Student: The target is a calponin-homology (CH) domain-containing protein from Hexacorallia.

Target sequence: MTDSLPTTQNTKLKIGAKWDDEVVSDVCAWITKMTGDSLAHGDQDEFAKSLKTGTTLCKLANAIQPGVIKKPHLNPGKMGFKMMENIGWFVNFIKSYGVQEEYIFVTVDLYEKRNVWGVVLALRALKDKVAEKSG

Starting nanobody: EVQLVESGGGLVQAGESLRLSCAASGSISSIKAMGWYRQPPGKQREGVAAITRRGETDYAESVKGRFAISKANAKNTVYLQMNSLRPEDTAVYYCKVWSSLGDYWGQGTQVTVSS

Folding the sequences together gives this model.
């Protein structure tokens, strides 16, 4: 069963954590357009690995609102706390930008792959919010 | 909610050692990683070390080989062993927790290393 992709309220109606390739592809294409970064997304693990450093997320935030993340760690290497710091700054950005509370994720949802589908939904909500504000 | 209490800071001479402790309380089952940051006088806060629930550790380049992060079996207390201290290590040291409920900071403990 494929989860219905919510436009507003359906995120709390879950039938397991089902991965929807169409939603993921759309979100990844948008991120690539905004940042120039390629994202692997053949499955949840590849998607999470592509975003684990938080560098692309920081670039996305700064593409949406220039300078909102002042000194992102663009080359964190293997330093996990720098990666988690990048992700945390992004989460704070999307809260302040107006993404709805039900879509907000926490650092470890991505970093430890505890809720990767929730990260996808947050990114789609962000995409929708950006479109809403530019219309 | 997670609450953090740091301890163990103080004044020491260069070359000496100091051990910081950070005890977490509240929703401790939500904790996934803990770590230490420091803010030197007049500088921005910087990461020092982190340890995950599985015991994986990570260190800033400036402290590798001198500092060691560890955790107690209960998983709600993290330690920072600071050896071969230098005046450049003088800073307020902050405990940080990454949890499924969000990120939390301690209030900080002062470490001063005199030459």
């Amino acid at each position: 069963m494929t989860d219905s992709l919510p436009t507003t309220q359906n995120t709390k109606l879950k039938i397991g954590a089902k991965w929807d390739d169409e939603v993921v592809s759309d979100v990844c294409a948008w991120i690539t357009k905004m940042t120039g970064d390629s994202l692997a997304h053949g499955d949840q693990d590849e998607f999470a690995k592509s975003l684990k450093t938080g560098t692309t997320l920081c670039k996305l935030a700064n593409a949406i609102q220039p300078g909102v993340i002042k000194k992102p760690h663009l080359n964190p290497g293997k330093m996990g706390f720098k990666m988690m710091e990048n992700i945390g700054w992004f989460v704070n950005f999307i809260k302040s930008y107006g993404v709805q509370e039900e879509y907000i994720f926490v650092t470890v949802d991505l970093y430890e792959k505890r809720n990767v589908w929730g990260v996808v939904l947050a990114l789609r909500a962000l995409k929708d919010k950006v479109a809403e504000k530019s219309g | 909610e997670v609450q953090l209490v740091e301890s163990g800071g103080g004044l020491v001479q260069a070359g000496e050692s100091l051990r910081l402790s950070c005890a977490a309380s509240g929703s401790i089952s939500s904790i996934k990683a803990m770590g230490w940051y420091r803010q030197p006088p007049g500088k921005q806060r910087e990461g020092v070390a982190a340890i995950t629930r599985r015991g994986e550790t990570d260190y800033a380049e400036s402290v590798k080989g001198r500092f060691a992060i560890s955790k107690a079996n209960a998983k709600n207390t993290v330690y920072l062993q600071m050896n071969s201290l230098r005046p450049e290590d003088t800073a307020v040291y902050y405990c940080k927790v990454w949890s499924s409920l969000g990120d939390y900071w301690g209030q900080g403990t002062q470490v001063t290393v005199s030459s």

Tutor: Every structure here, and every gain, loss or tie, is computed rather than measured.

Student: Numbering each chain sequentially, what do the binder mutations D58E in CDR2 and W98N in CDR3 do?

Tutor: The pair is predicted to bind worse than the start. Binder D58 hydrogen-bonds to the backbone of target G80 and F81; the longer glutamate keeps only the G80 bond. Binder W98 rests against target F81, M84 and T107, while the smaller asparagine reaches only M84. Either loss could matter.

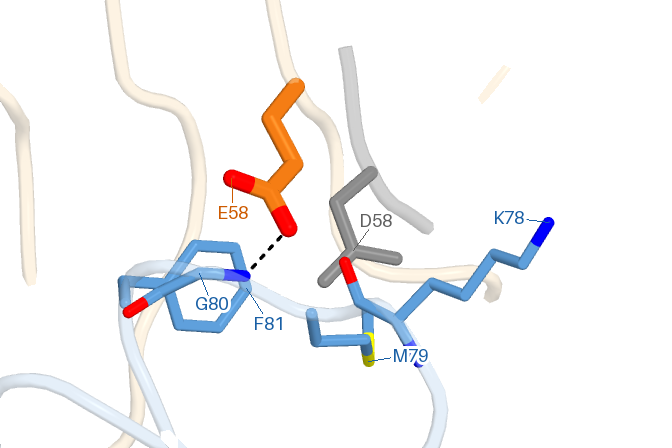
D58E beside target K78, M79, G80 and F81, with the old side chain gray, the new orange and the target blue. Dashes in these pictures mark polar contacts in a single prediction; the discussion ignores those that don't recur across predictions.

Student: What about W98I with L101Y, both in CDR3?

Tutor: That comes out far behind in the prediction. It replaces both the broad tryptophan ring and a leucine that grazes target V106. The variant cannot be placed reliably, so its contacts are unknown.

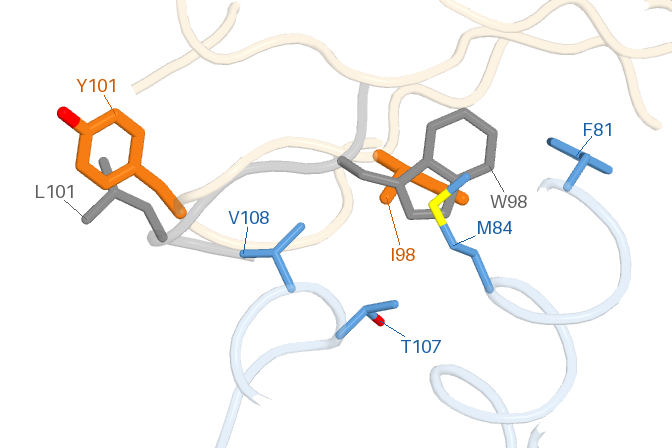
W98I and L101Y with target F81, M84, T107 and V108.

Student: And G102A with D103N, further along that loop?

Tutor: A much weaker binder is expected, with no dependable pose. Binder G102 skims target V106, and D103 hydrogen-bonds to target T107. The added methyl or the lost charge could be responsible.

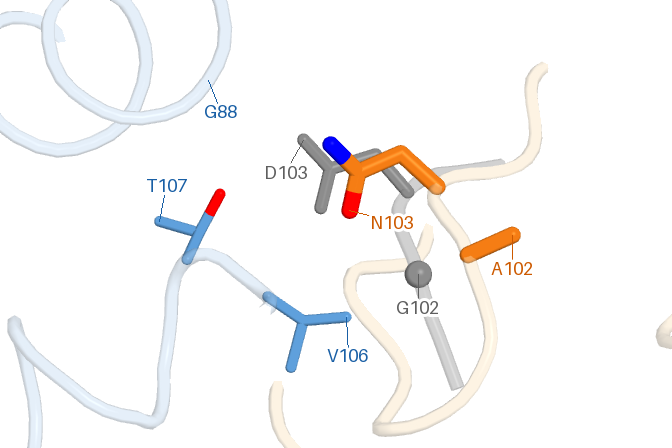
G102A and D103N with target G88, V106 and T107.

Student: What does G102F do alone?

Tutor: It is predicted to bind far worse, and its placement is uncertain. The loop may need glycine's small size or backbone freedom beside target V106.

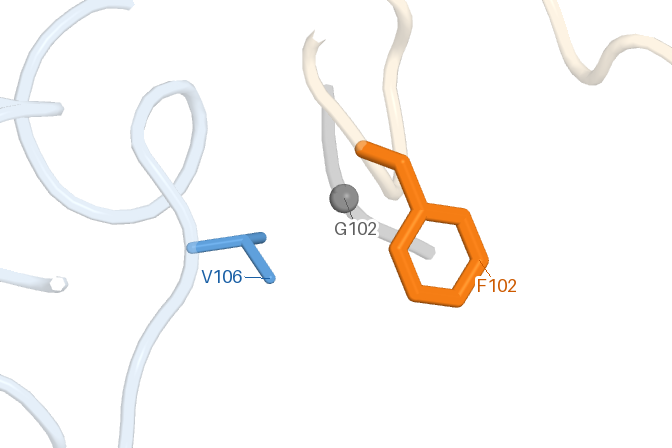
G102F beside target V106.

Student: Back in CDR2, how does D58F fare?

Tutor: It comes out behind in the prediction. The aspartate lies against target M79 and F81 while bonding to the backbone. A bulky ring may fit poorly there, though no trustworthy pose confirms this.

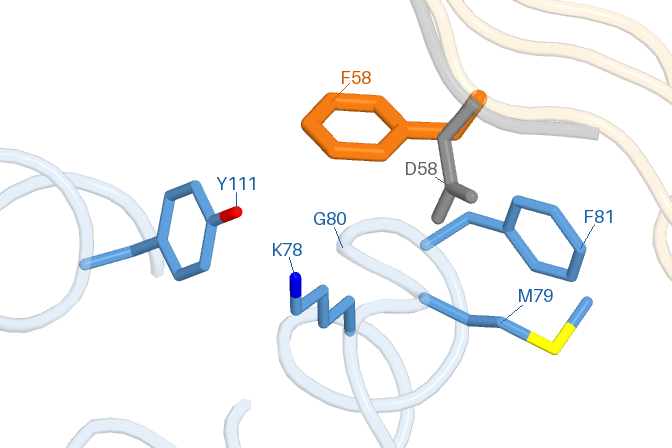
D58F laid onto the earlier pose, with target K78, M79, G80, F81 and Y111.

Student: Suppose D58F comes with S99T in CDR3?

Tutor: This too is expected to be a weaker binder than the start, which remains the incumbent. Binder S99 only brushes target V106 and V108, and without a settled pose, threonine's effect is unclear.

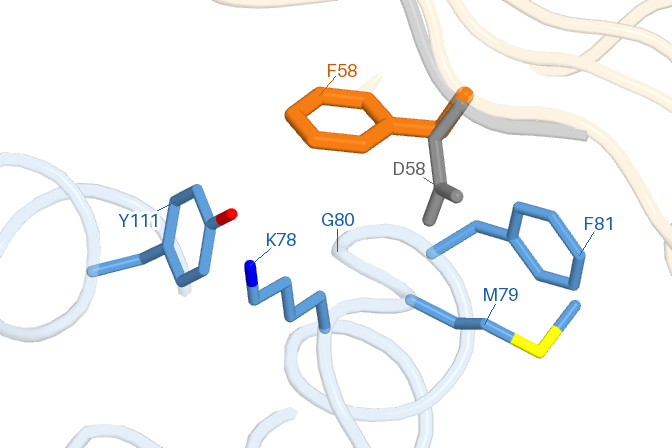
D58F from this pair, laid onto the earlier pose near target M79, G80 and F81.

Student: How about D58M with A33M in CDR1?

Tutor: The prediction is about level, so neither is kept. Binder M58 gives up the backbone bonds but lies against target G80, F81 and M84. Binder position 33, previously without a steady partner, reaches M84, and framework Y37 gains F81. New nonpolar contact may offset the lost bonds.

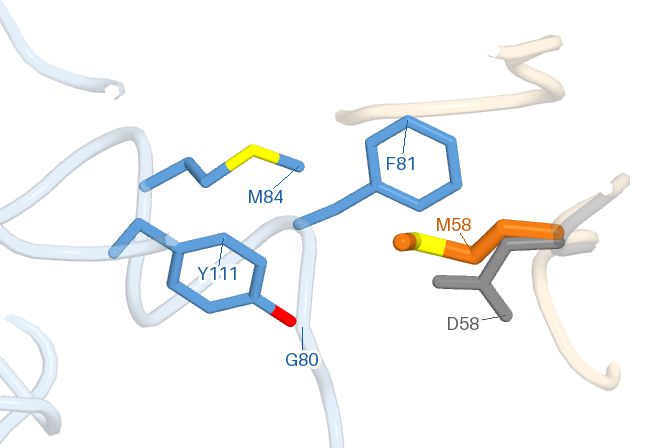
D58M with target G80, F81, M84 and Y111, the old binder laid onto the new pose.

Student: What happens with K32F in CDR1?

Tutor: It is predicted to bind better and becomes the incumbent. The lysine sits against target V108 and R114, putting two positive charges close together. Phenylalanine keeps both contacts and adds target E112, so relief of repulsion and broader packing probably help.

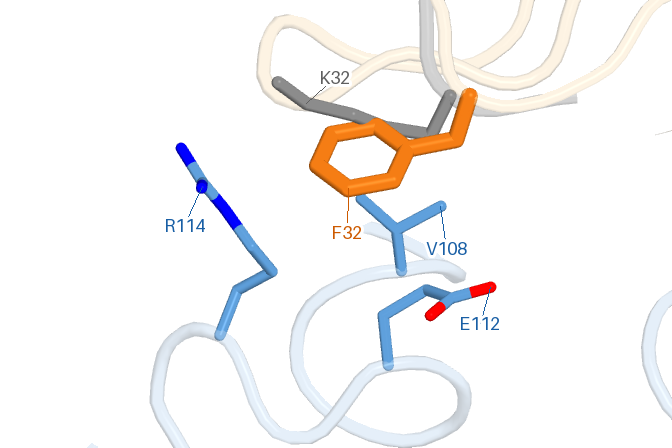
K32F among target V108, E112 and R114.

Student: On that design, what do S100D and D103Y in CDR3 do?

Tutor: They come out far behind in the prediction, with no reliable placement. Binder S100 lightly touches target V106, V108 and R114. Charge there may be awkward, or tyrosine may disrupt the bond from D103 to target T107.

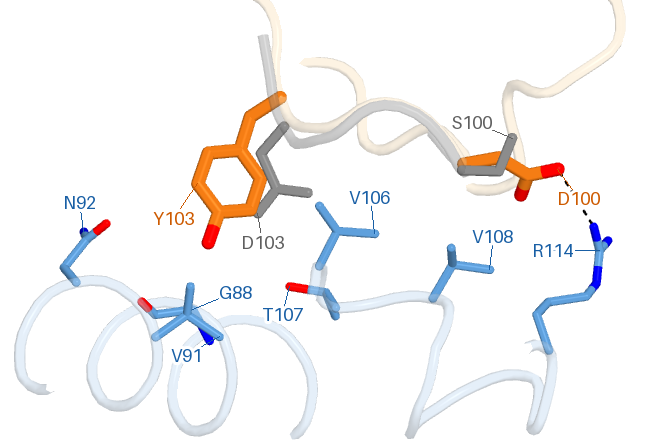
S100D and D103Y with target residues including V106, T107, V108 and R114.

Student: And S99D with L101N?

Tutor: Expect a weaker binder. Binder position 99 loses its faint contact with target V106 but still grazes V108, and 101 still grazes V106. More polar groups may suit these valines poorly, but the contacts change little.

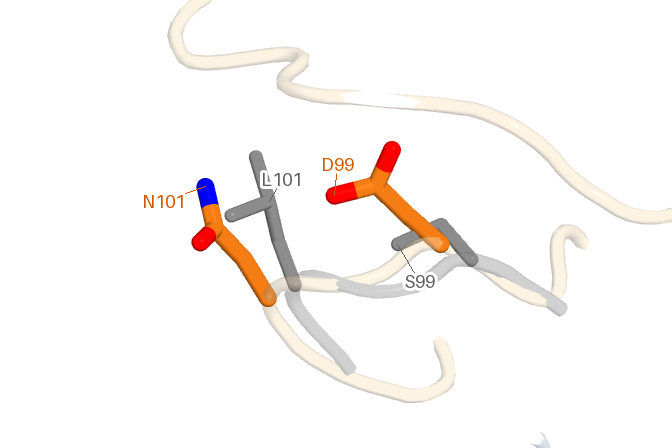
S99D and L101N, with no target residue near enough to draw.

Student: What about S99I alone?

Tutor: It is also predicted to bind worse. Isoleucine brushes the same target valines as serine, but binder W98 loses contact with target F81. Extra bulk at 99 may disturb its neighbour.

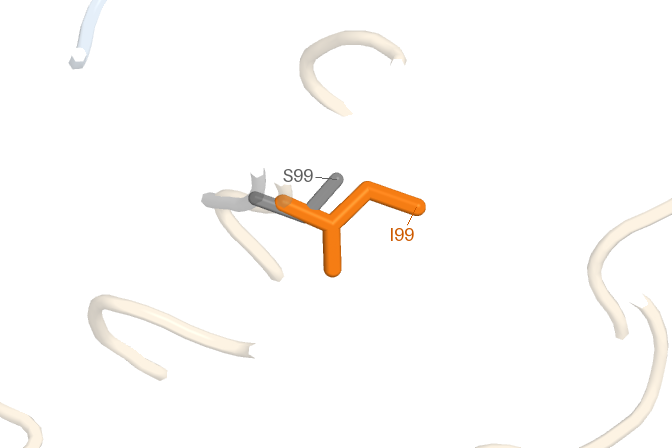
S99I, with no target residue near enough to draw.

Student: How does the round with R54Y in CDR2 go?

Tutor: It roughly ties in the prediction, and the incumbent stays. Arginine has no steady partner in this design, and tyrosine only just reaches target E112.

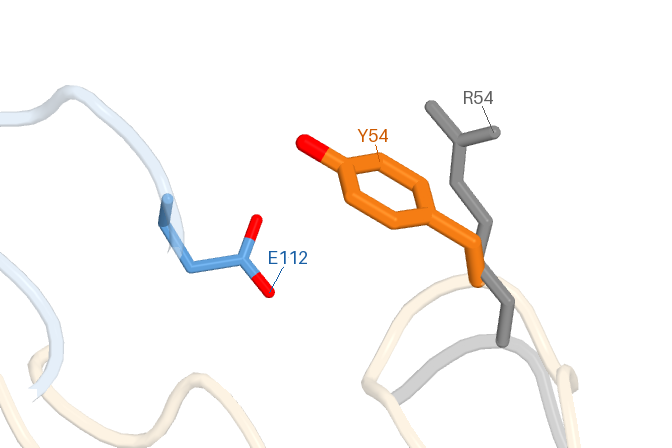
R54Y beside target E112.

Student: What of A50S with Y59M, also in CDR2?

Tutor: Together they come out ahead in the prediction, and both are kept. Binder position 50 still rests on target F81, 59 still skims M79 and F81, and binder D58 loses its bond to the F81 backbone. These contacts don't explain the gain.

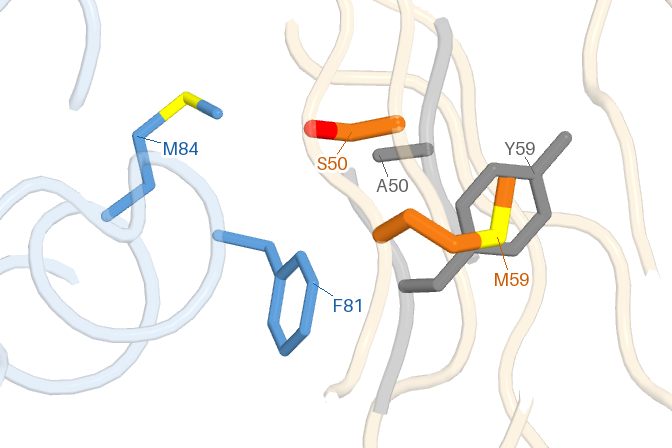
A50S and Y59M with target F81 and M84.

Student: Then S50K with S99A?

Tutor: That variant is expected to be a far weaker binder, and its pose is unresolved. A long, charged lysine may not fit where serine meets target F81, although the CDR3 mutation could contribute.

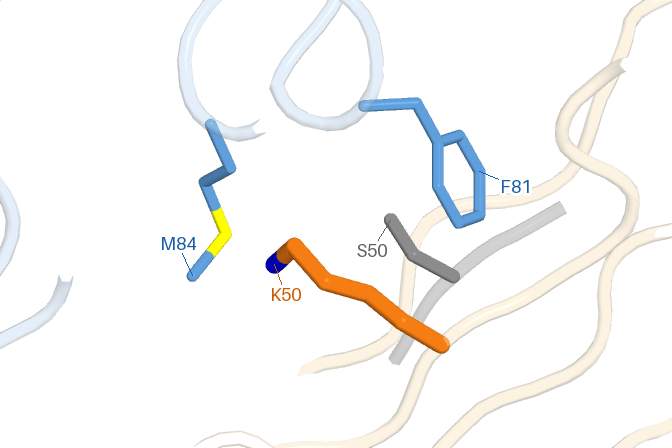
S50K with target F81 and M84.

Student: How do G55D in CDR2 and S100A in CDR3 fare?

Tutor: They are predicted to bind better, giving a new incumbent. Where serine grazed target V106 and V108, alanine settles against R114. Binder position 55 has no steady contact either way, and Y37 loses a hydrogen bond to target E85. The new packing may help, but neither mutation is tested alone.

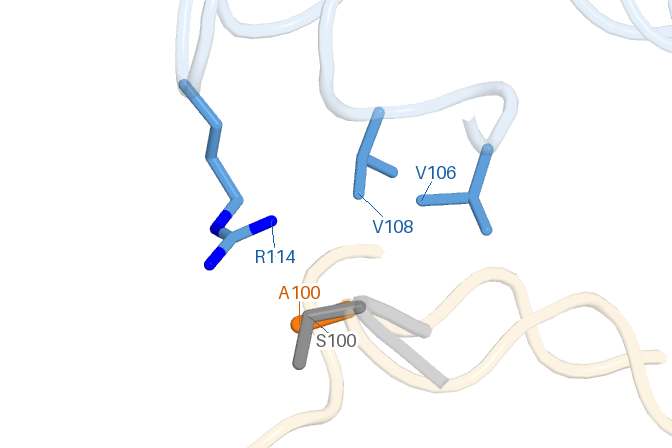
S100A with target V106, V108 and R114.

Student: What does R53K in CDR2 change?

Tutor: Predicted binding is about the same, so arginine stays. Both side chains are positive, and neither holds a steady target contact here.

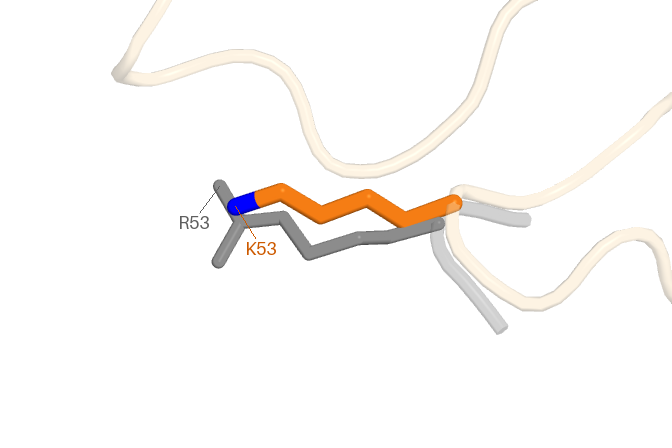
R53K, with no target residue near enough to draw.

Student: And W98I by itself?

Tutor: It comes out behind in the prediction. Isoleucine still meets target F81, M84 and T107, but the binder shifts. Its A33 and Y37 gain F81, and Y37 bonds to target E85, while D58 loses F81 and its G80 bond, and A100 leaves R114. The larger tryptophan probably holds a more favorable orientation.

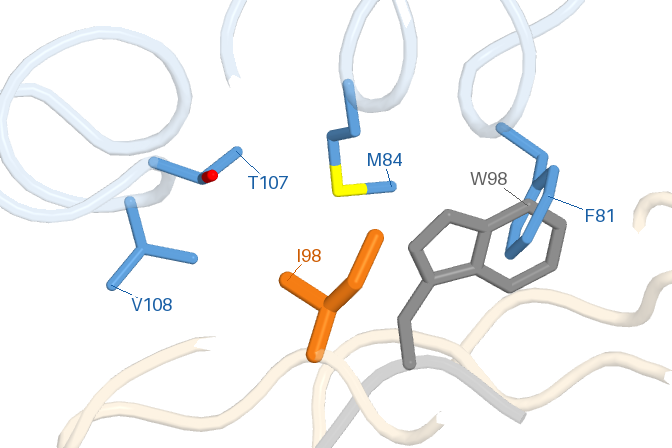
W98I with target F81, M84, T107 and V108.

Student: Which design is best overall?

Tutor: The incumbent carrying K32F, A50S, G55D, Y59M and S100A. It is predicted to bind far better than the start, with a confidently modelled interface.

Its sequence: EVQLVESGGGLVQAGESLRLSCAASGSISSIFAMGWYRQPPGKQREGVASITRRDETDMAESVKGRFAISKANAKNTVYLQMNSLRPEDTAVYYCKVWSALGDYWGQGTQVTVSS

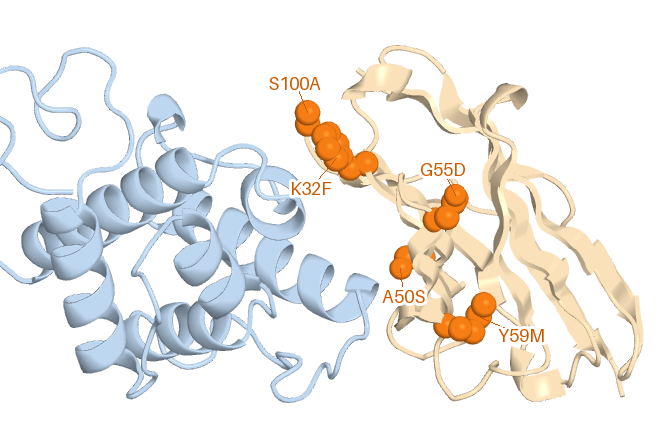
The final complex, target pale blue and binder pale orange, with side chains that differ from the start as orange spheres.

Student: So what does this target want from a binder?

Tutor: The predictions favor covering target F81 and M84 with a large aromatic, binder W98, supported by small S50 on F81 and A33 on M84. They favor aspartates at binder 58 and 103, bonding to the target's G80 backbone and T107, although methionine at 58 is tolerated alongside A33M. Near target R114, they favor uncharged side chains, binder F32 and A100. Binder Y37 rests on target E85, and R54 ends up in a salt bridge with target E112, though replacing it earlier makes little difference.

They argue against positive charge at binder 32, a smaller residue at 98, phenylalanine at 58, and added bulk at 99 or 102. Lysine at 50 and replacements of D103 also look risky, but that evidence comes only from paired mutations.